The starting design is an 89-residue minibinder that lays its third and fourth helices against a BON domain-containing protein from Arthrobacter.

Target: MTMSVDDHSAGAEGGRTAADPDSLEDLLRHAVRRAADCARLDLTVSEGVVVLSGVALRPEDKSRAGFACWCDPGVRAVYNNLTISPGPS

Starting design: MSKFEKIFKLLRLFFSKKELEKFVEKYFKALKDGKFSDKELFEIIDKFMQEMLFELKEKGKDQEVIVKRVKEYMNLMDEIVKVLEEENN

This is the structural model for those sequences.
């Protein structure tokens, strides 16, 4: 009930633990969607390193997406691989 | 004044001399050749800003400093977007 998640610490390296990375992933995804317009957003987090991919609608959306991630204290680095929406060019 | 020159002038307003020296050294050849789209120019500047944020984290700066720098970078990106859009006026 209360701290039962902490009791779940088996120390095993092979399995995924209670997902602080998954929780951070959800928080960052929400932050990015509030800050930027993306046609597609793929966001992963591993050990505080965020990788963004997908399609931003405008150039400023790509930047805002990355900046939203930098504002979170759990983030150590951001690799912003978003492309900018393809036009006819 | 060329689009690149206008954008570089904006960078000089926001970045220190040492930061601009890093930008020029790392990206100058691509920028001097002039063989990149507006999107590519924006992406190079965005990548430089992300590297500067990483350096602040690496130096152990407080998250408050990171957030403040992000806000400054967002303002700069807004100005850069204006310059890129002037081409159609």

All structures here are computed, and every statement about binding rests on a prediction, with nothing measured.

The binder's M49, Q50, L53, V70, Y73, M74 and M77 surround F67 on a target helix. Nearby, the target's W70 meets the binder's Q50, L53, F54 and K57, while binder Q63 hydrogen-bonds to the target backbone. Toward the other end, binder D46 hydrogen-bonds to target S63, and binder D78 forms a salt bridge with target R64. Each variant carries one replacement in the binder and is compared with the template, the best design so far, which at first is the starting design.

D46N, in helix 3, lowers predicted affinity. The aspartate rests against target S63 and hydrogen-bonds to it, whereas the asparagine only grazes K62, S63, F67 and N80. Binder F42 and Q50 also lose contact with target S63 and F67, respectively. The amide seems to give up a polar contact without supplying useful packing in return.

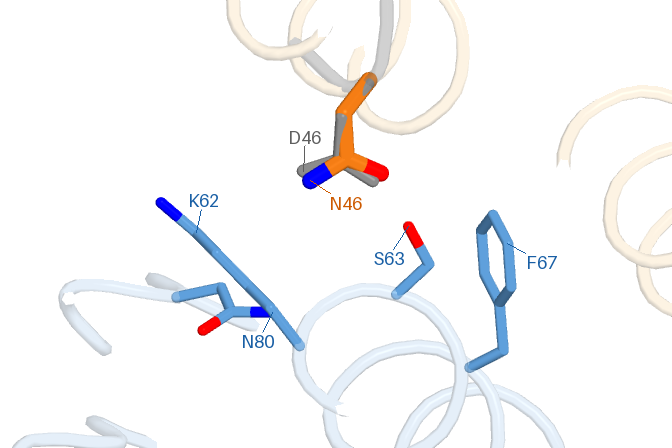
D46N near target K62, S63, F67 and N80, with the old binder laid onto the new pose, the old side chain gray, the new one orange and target residues blue. These views use one predicted model apiece and draw its polar contacts as dashes; the text goes by what most predictions agree on, which may be fewer bonds.

M74I, in helix 4, leaves predicted affinity essentially unchanged. Methionine reaches both R64 and F67 of the target, and the shorter isoleucine keeps only F67. The contact with R64 appears dispensable, and the template keeps methionine.

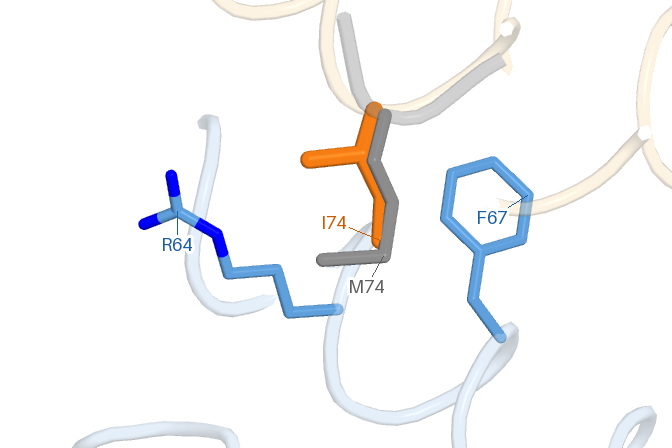
M74I beside target R64 and F67.

D46W ranks worse than the template. Tryptophan spreads over target K62, S63, F67 and N80, but the hydrogen bond to S63 goes, as does the contact between binder Q50 and target F67. Touching more of the target is not enough, perhaps because the large, rigid ring fits awkwardly here.

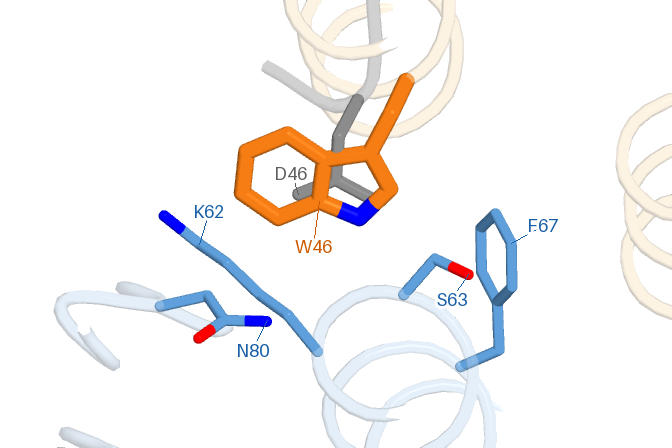
D46W among target K62, S63, F67 and N80.

With L53M, in helix 3, predicted affinity holds steady. Leucine touches both target F67 and W70, while methionine touches only W70. Binder Q50 also leaves F67, and binder F54 picks up target Y79. The gains and losses may offset each other, and leucine stays.

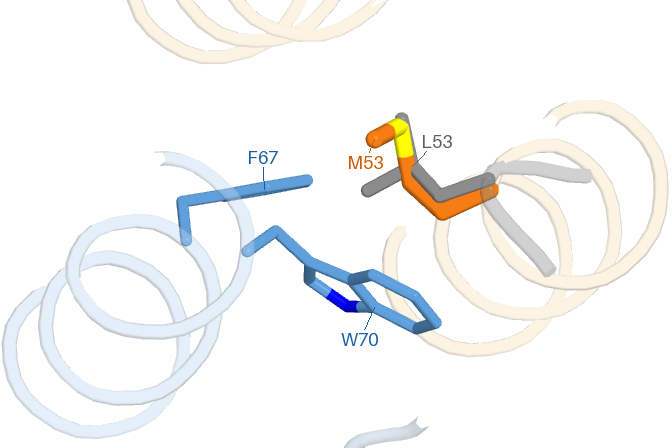
L53M next to target F67 and W70.

Y73I, in helix 4, is predicted to weaken binding. Both side chains touch target F67, so the contacts alone do not explain the result. An aromatic ring may cover the phenylalanine better than a short, branched side chain can.

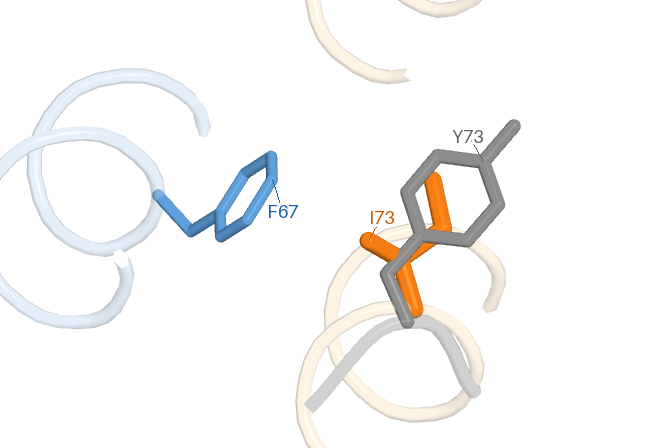
Y73I against target F67.

For Q50R, in helix 3, predicted affinity falls sharply. Glutamine lies against target F67 and hydrogen-bonds to W70, but arginine makes only glancing contact with either. A longer, charged side chain is probably hard to accommodate beside these aromatic rings.

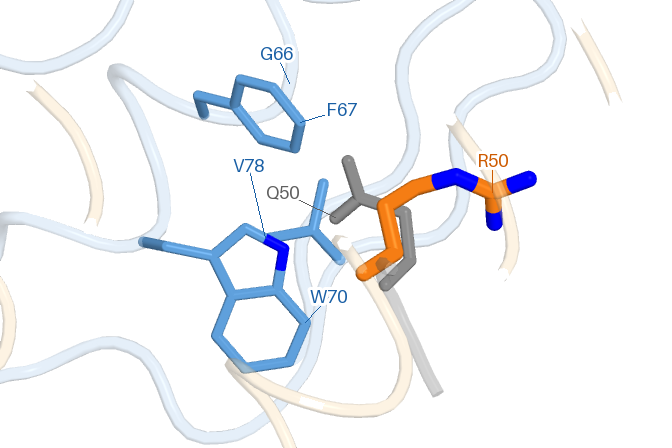
Q50R with target G66, F67, W70 and V78.

M49I, also in helix 3, increases predicted affinity and becomes the template. Isoleucine touches target F67 just as methionine does, and binder Q50 loses its contact with that ring, so the contacts offer no clear cause. One possibility is that the less flexible isoleucine presents a better-defined hydrophobic surface.

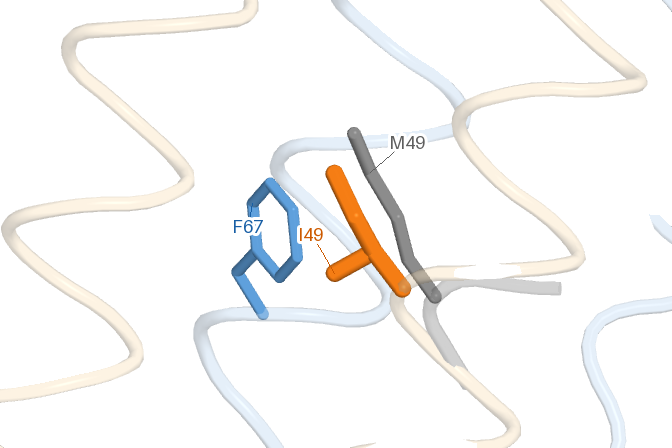
M49I against target F67.

V70A, in helix 4, is predicted to destabilize the complex considerably. Valine sits against target F67 and C71, which alanine scarcely reaches. Binder Q50 and Q63 lose their hydrogen bonds to target W70, although binder K57 gains one to its backbone. Removing the valine's methyl groups probably leaves a gap in the hydrophobic center.

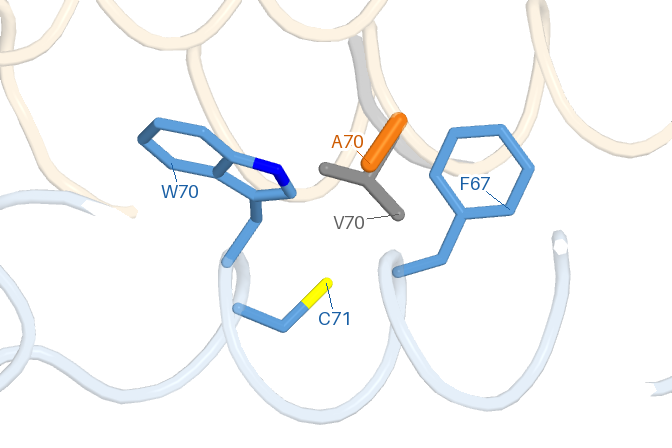
V70A near target F67, W70 and C71.

Q63Y, in helix 4, ranks far worse. Glutamine hydrogen-bonds to the backbone of target W70 and C71 and leans on P73, and tyrosine retains only the proline contact. Binder K57 also loses a hydrogen bond to the backbone of target D72. An amide suits the exposed carbonyls at the end of a helix, and the bulky ring apparently cannot stand in for it.

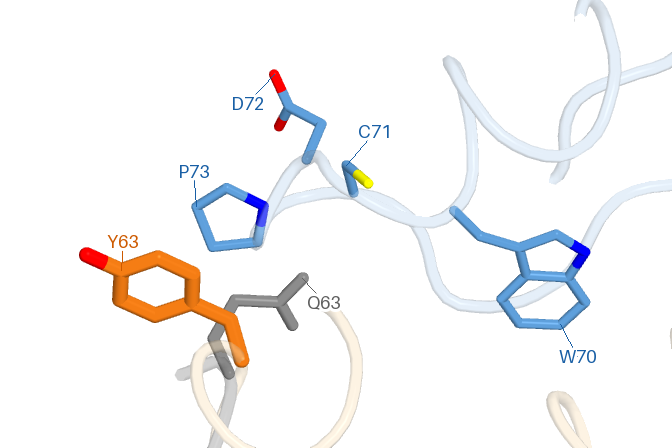
Q63Y beside target W70, C71, D72 and P73.

Predicted affinity decreases with L53E. Glutamate stays against target W70 and hydrogen-bonds to it, but gives up F67, as does binder I49. The polar contacts shift too: binder D46 drops its hydrogen bond to target S63 and replaces binder E43 in the salt bridge with target K62, while binder Q50 reaches target N80. Since methionine also leaves F67 without a penalty, the likelier cost is placing a charge in a hydrophobic patch.

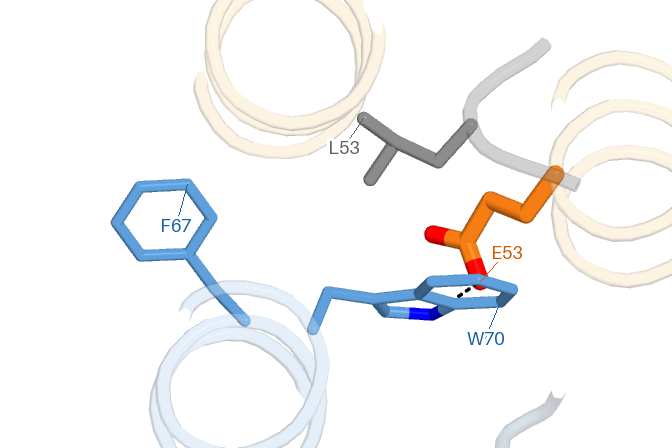
L53E next to target F67 and W70.

K57L, in helix 3, is predicted to weaken binding. Lysine lies along target W70 and hydrogen-bonds to the backbone of D72 and V75, whereas leucine can keep only the W70 contact. Binder L53 loses target F67 and binder Q63 loses its bond to the W70 backbone, though binder F54 gains target Y79. The position seems to need a long hydrogen-bond donor.

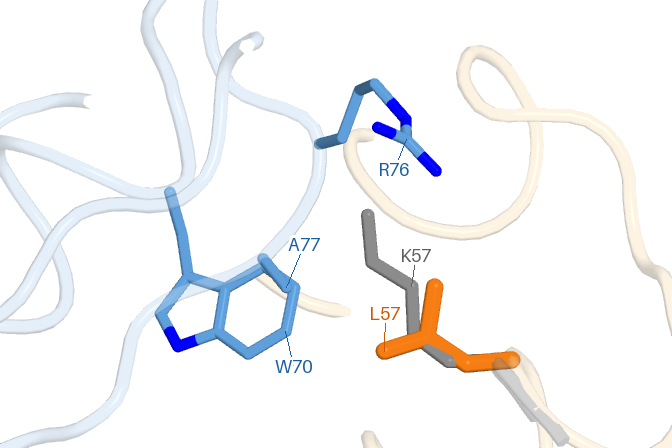
K57L near target W70, R76 and A77, with the old binder laid onto the new pose.

D46L is predicted to strengthen binding, and it joins M49I in the template. Leucine trades the hydrogen bond to target S63 for packing against K62, S63 and F67. Binder F42 gains contact with target I84 and binder E43 with target K62. Around target W70, binder K57 gains a backbone hydrogen bond while binder Q50 and Q63 lose theirs to that residue. Taken with the asparagine and tryptophan variants, both made before M49I, this suggests that a medium-sized hydrophobic group more than repays the lost bond to S63.

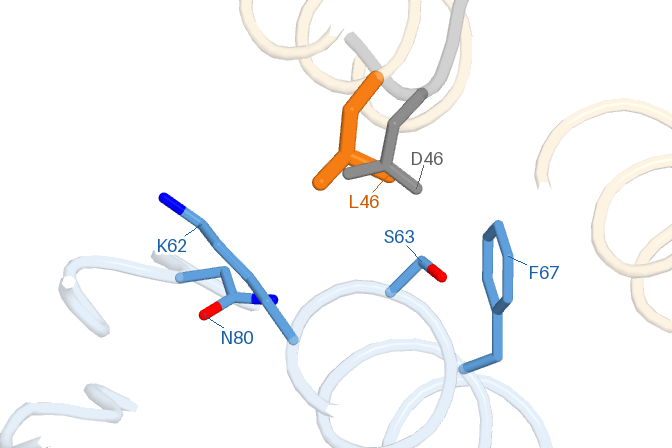
D46L among target K62, S63, F67 and N80.

V81I, in helix 4, ranks level with the template and is not kept. Valine only brushes target P59 and E60, and isoleucine settles against both, while binder E85 loses its salt bridge with target R58. Extra packing at this edge brings no net predicted benefit.

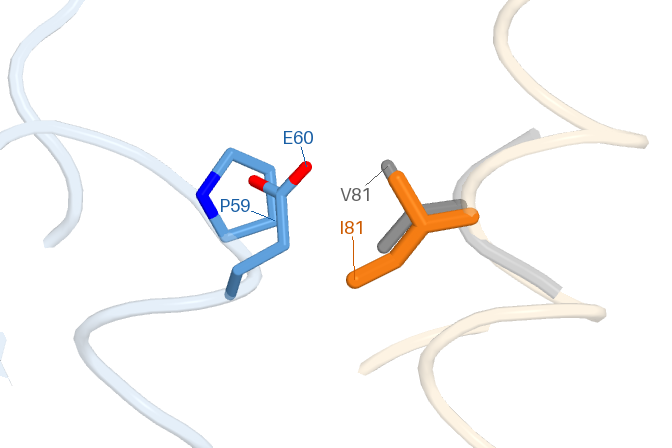
V81I beside target P59 and E60.

D78N, in helix 4, makes little difference to predicted affinity. The aspartate's salt bridge with target R64 gives way to faint contact with E60 and R64, and the pair between binder E85 and target R58 also opens. These charge pairs may contribute little because water competes for them. Aspartate remains in the template.

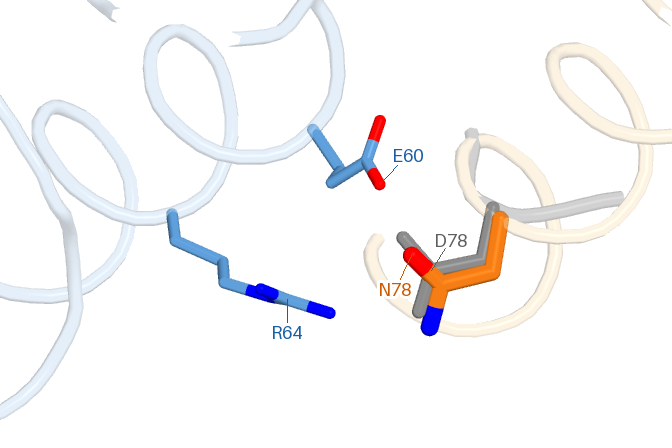
D78N near target E60 and R64.

V81Q neither raises nor lowers predicted affinity appreciably, so valine stays. Glutamine rests on target P59, which valine hardly reaches, but binder M77 loses target S63 and binder E85 again loses target R58. Tolerance of both polar and hydrophobic replacements suggests a peripheral position.

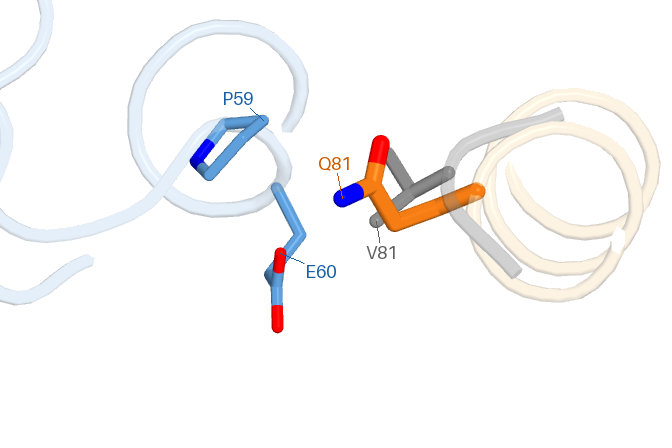
V81Q beside target P59 and E60.

E43D, in helix 3, has no clear effect on the ranking and is set aside. Glutamate both lies against target K62 and forms a salt bridge with it, and the shorter aspartate keeps just the salt bridge. Either acid seems an adequate partner for the lysine.

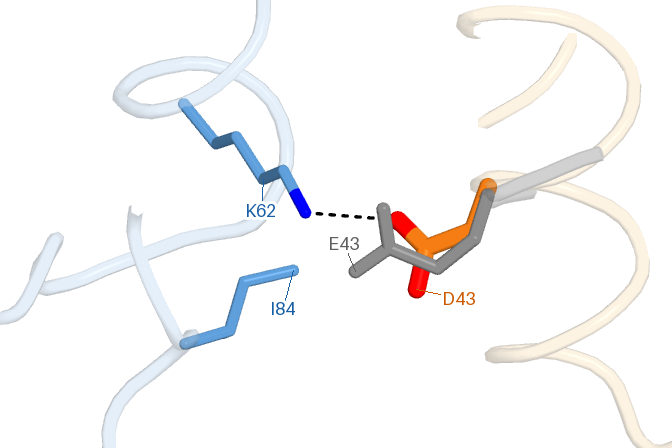
E43D with target K62 and I84.

Predicted affinity stays about where it is with F54Y, in helix 3. Tyrosine touches target W70 and A77 as phenylalanine does, and its hydroxyl finds no new partner on the target. The template is unchanged.

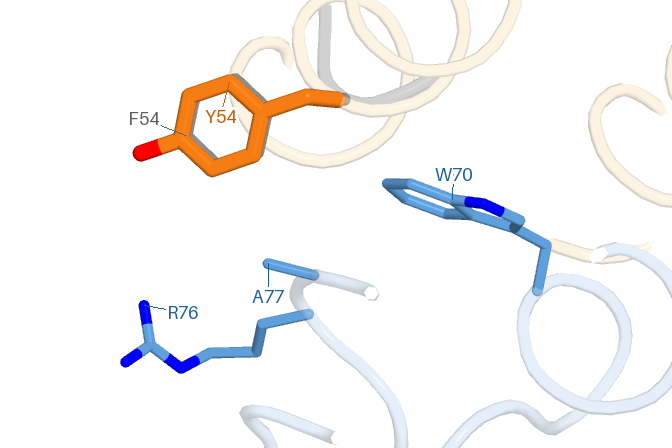
F54Y near target W70, R76 and A77.

K57R is predicted to bind about as well as the template, which keeps lysine. Arginine preserves the hydrogen bonds to the backbone of target D72 and V75, but loses the one to W70 and shifts its packing from W70 and V75 to P73 and R76. Binder Q50 and Q63 regain hydrogen bonds to target W70, and binder V70 moves onto it from C71, while Q50 and binder F54 stop packing against it. Alongside the leucine result, this supports the importance of donating to the target loop's backbone.

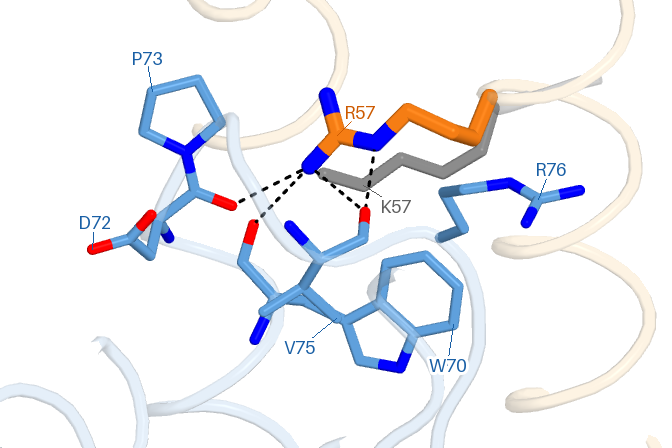
K57R with target W70, D72, P73, V75 and R76.

F54K leaves the predicted stability of the complex much the same and is not carried forward. Lysine maintains the phenylalanine's contacts with target W70 and A77 and adds a hydrogen bond to Y79. Its hydrocarbon stem appears able to substitute for a ring here.

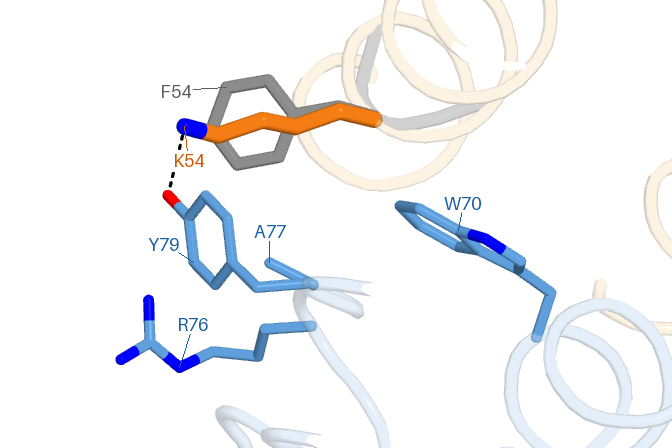
F54K near target W70, R76, A77 and Y79.

The best design overall is D46L+M49I. It ranks far better than the starting design, and its interface is predicted with confidence.

Final design: MSKFEKIFKLLRLFFSKKELEKFVEKYFKALKDGKFSDKELFEIILKFIQEMLFELKEKGKDQEVIVKRVKEYMNLMDEIVKVLEEENN

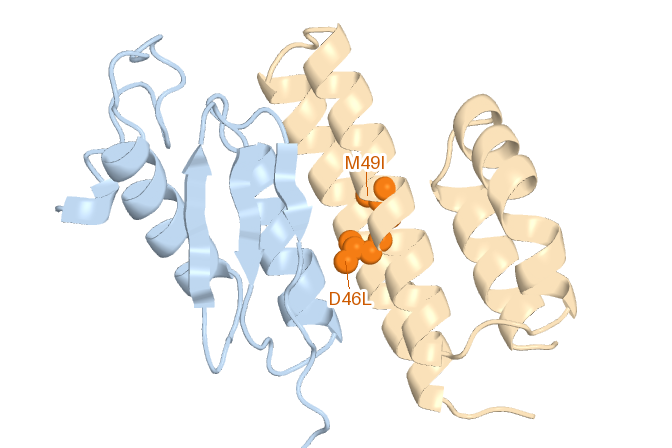
The whole final complex, with the target pale blue, the binder pale orange and the side chains of D46L+M49I as orange spheres.

The predictions favor a close-fitting hydrophobic surround for the target's F67 and W70. On the binder, that means leucine at 46, isoleucine at 49, leucine or methionine at 53, valine over alanine at 70 and tyrosine over isoleucine at 73. Methionine and isoleucine serve equally at 74. Where the target helix runs into a loop, from W70 to V75, they favor side chains that can donate hydrogen bonds to the backbone: lysine or arginine at binder position 57 and glutamine at 63. Glutamine is also preferred at binder position 50, beside target W70.

The largest predicted losses come from arginine at binder position 50, tyrosine at 63 and alanine at 70. The predictions also disfavor asparagine or tryptophan at 46, glutamate at 53 and leucine at 57. Binder positions 43, 54, 78 and 81 accept the replacements tried with little predicted change, so this target appears to reward a good fit around its aromatic residues and loop backbone more than added contacts at the rim.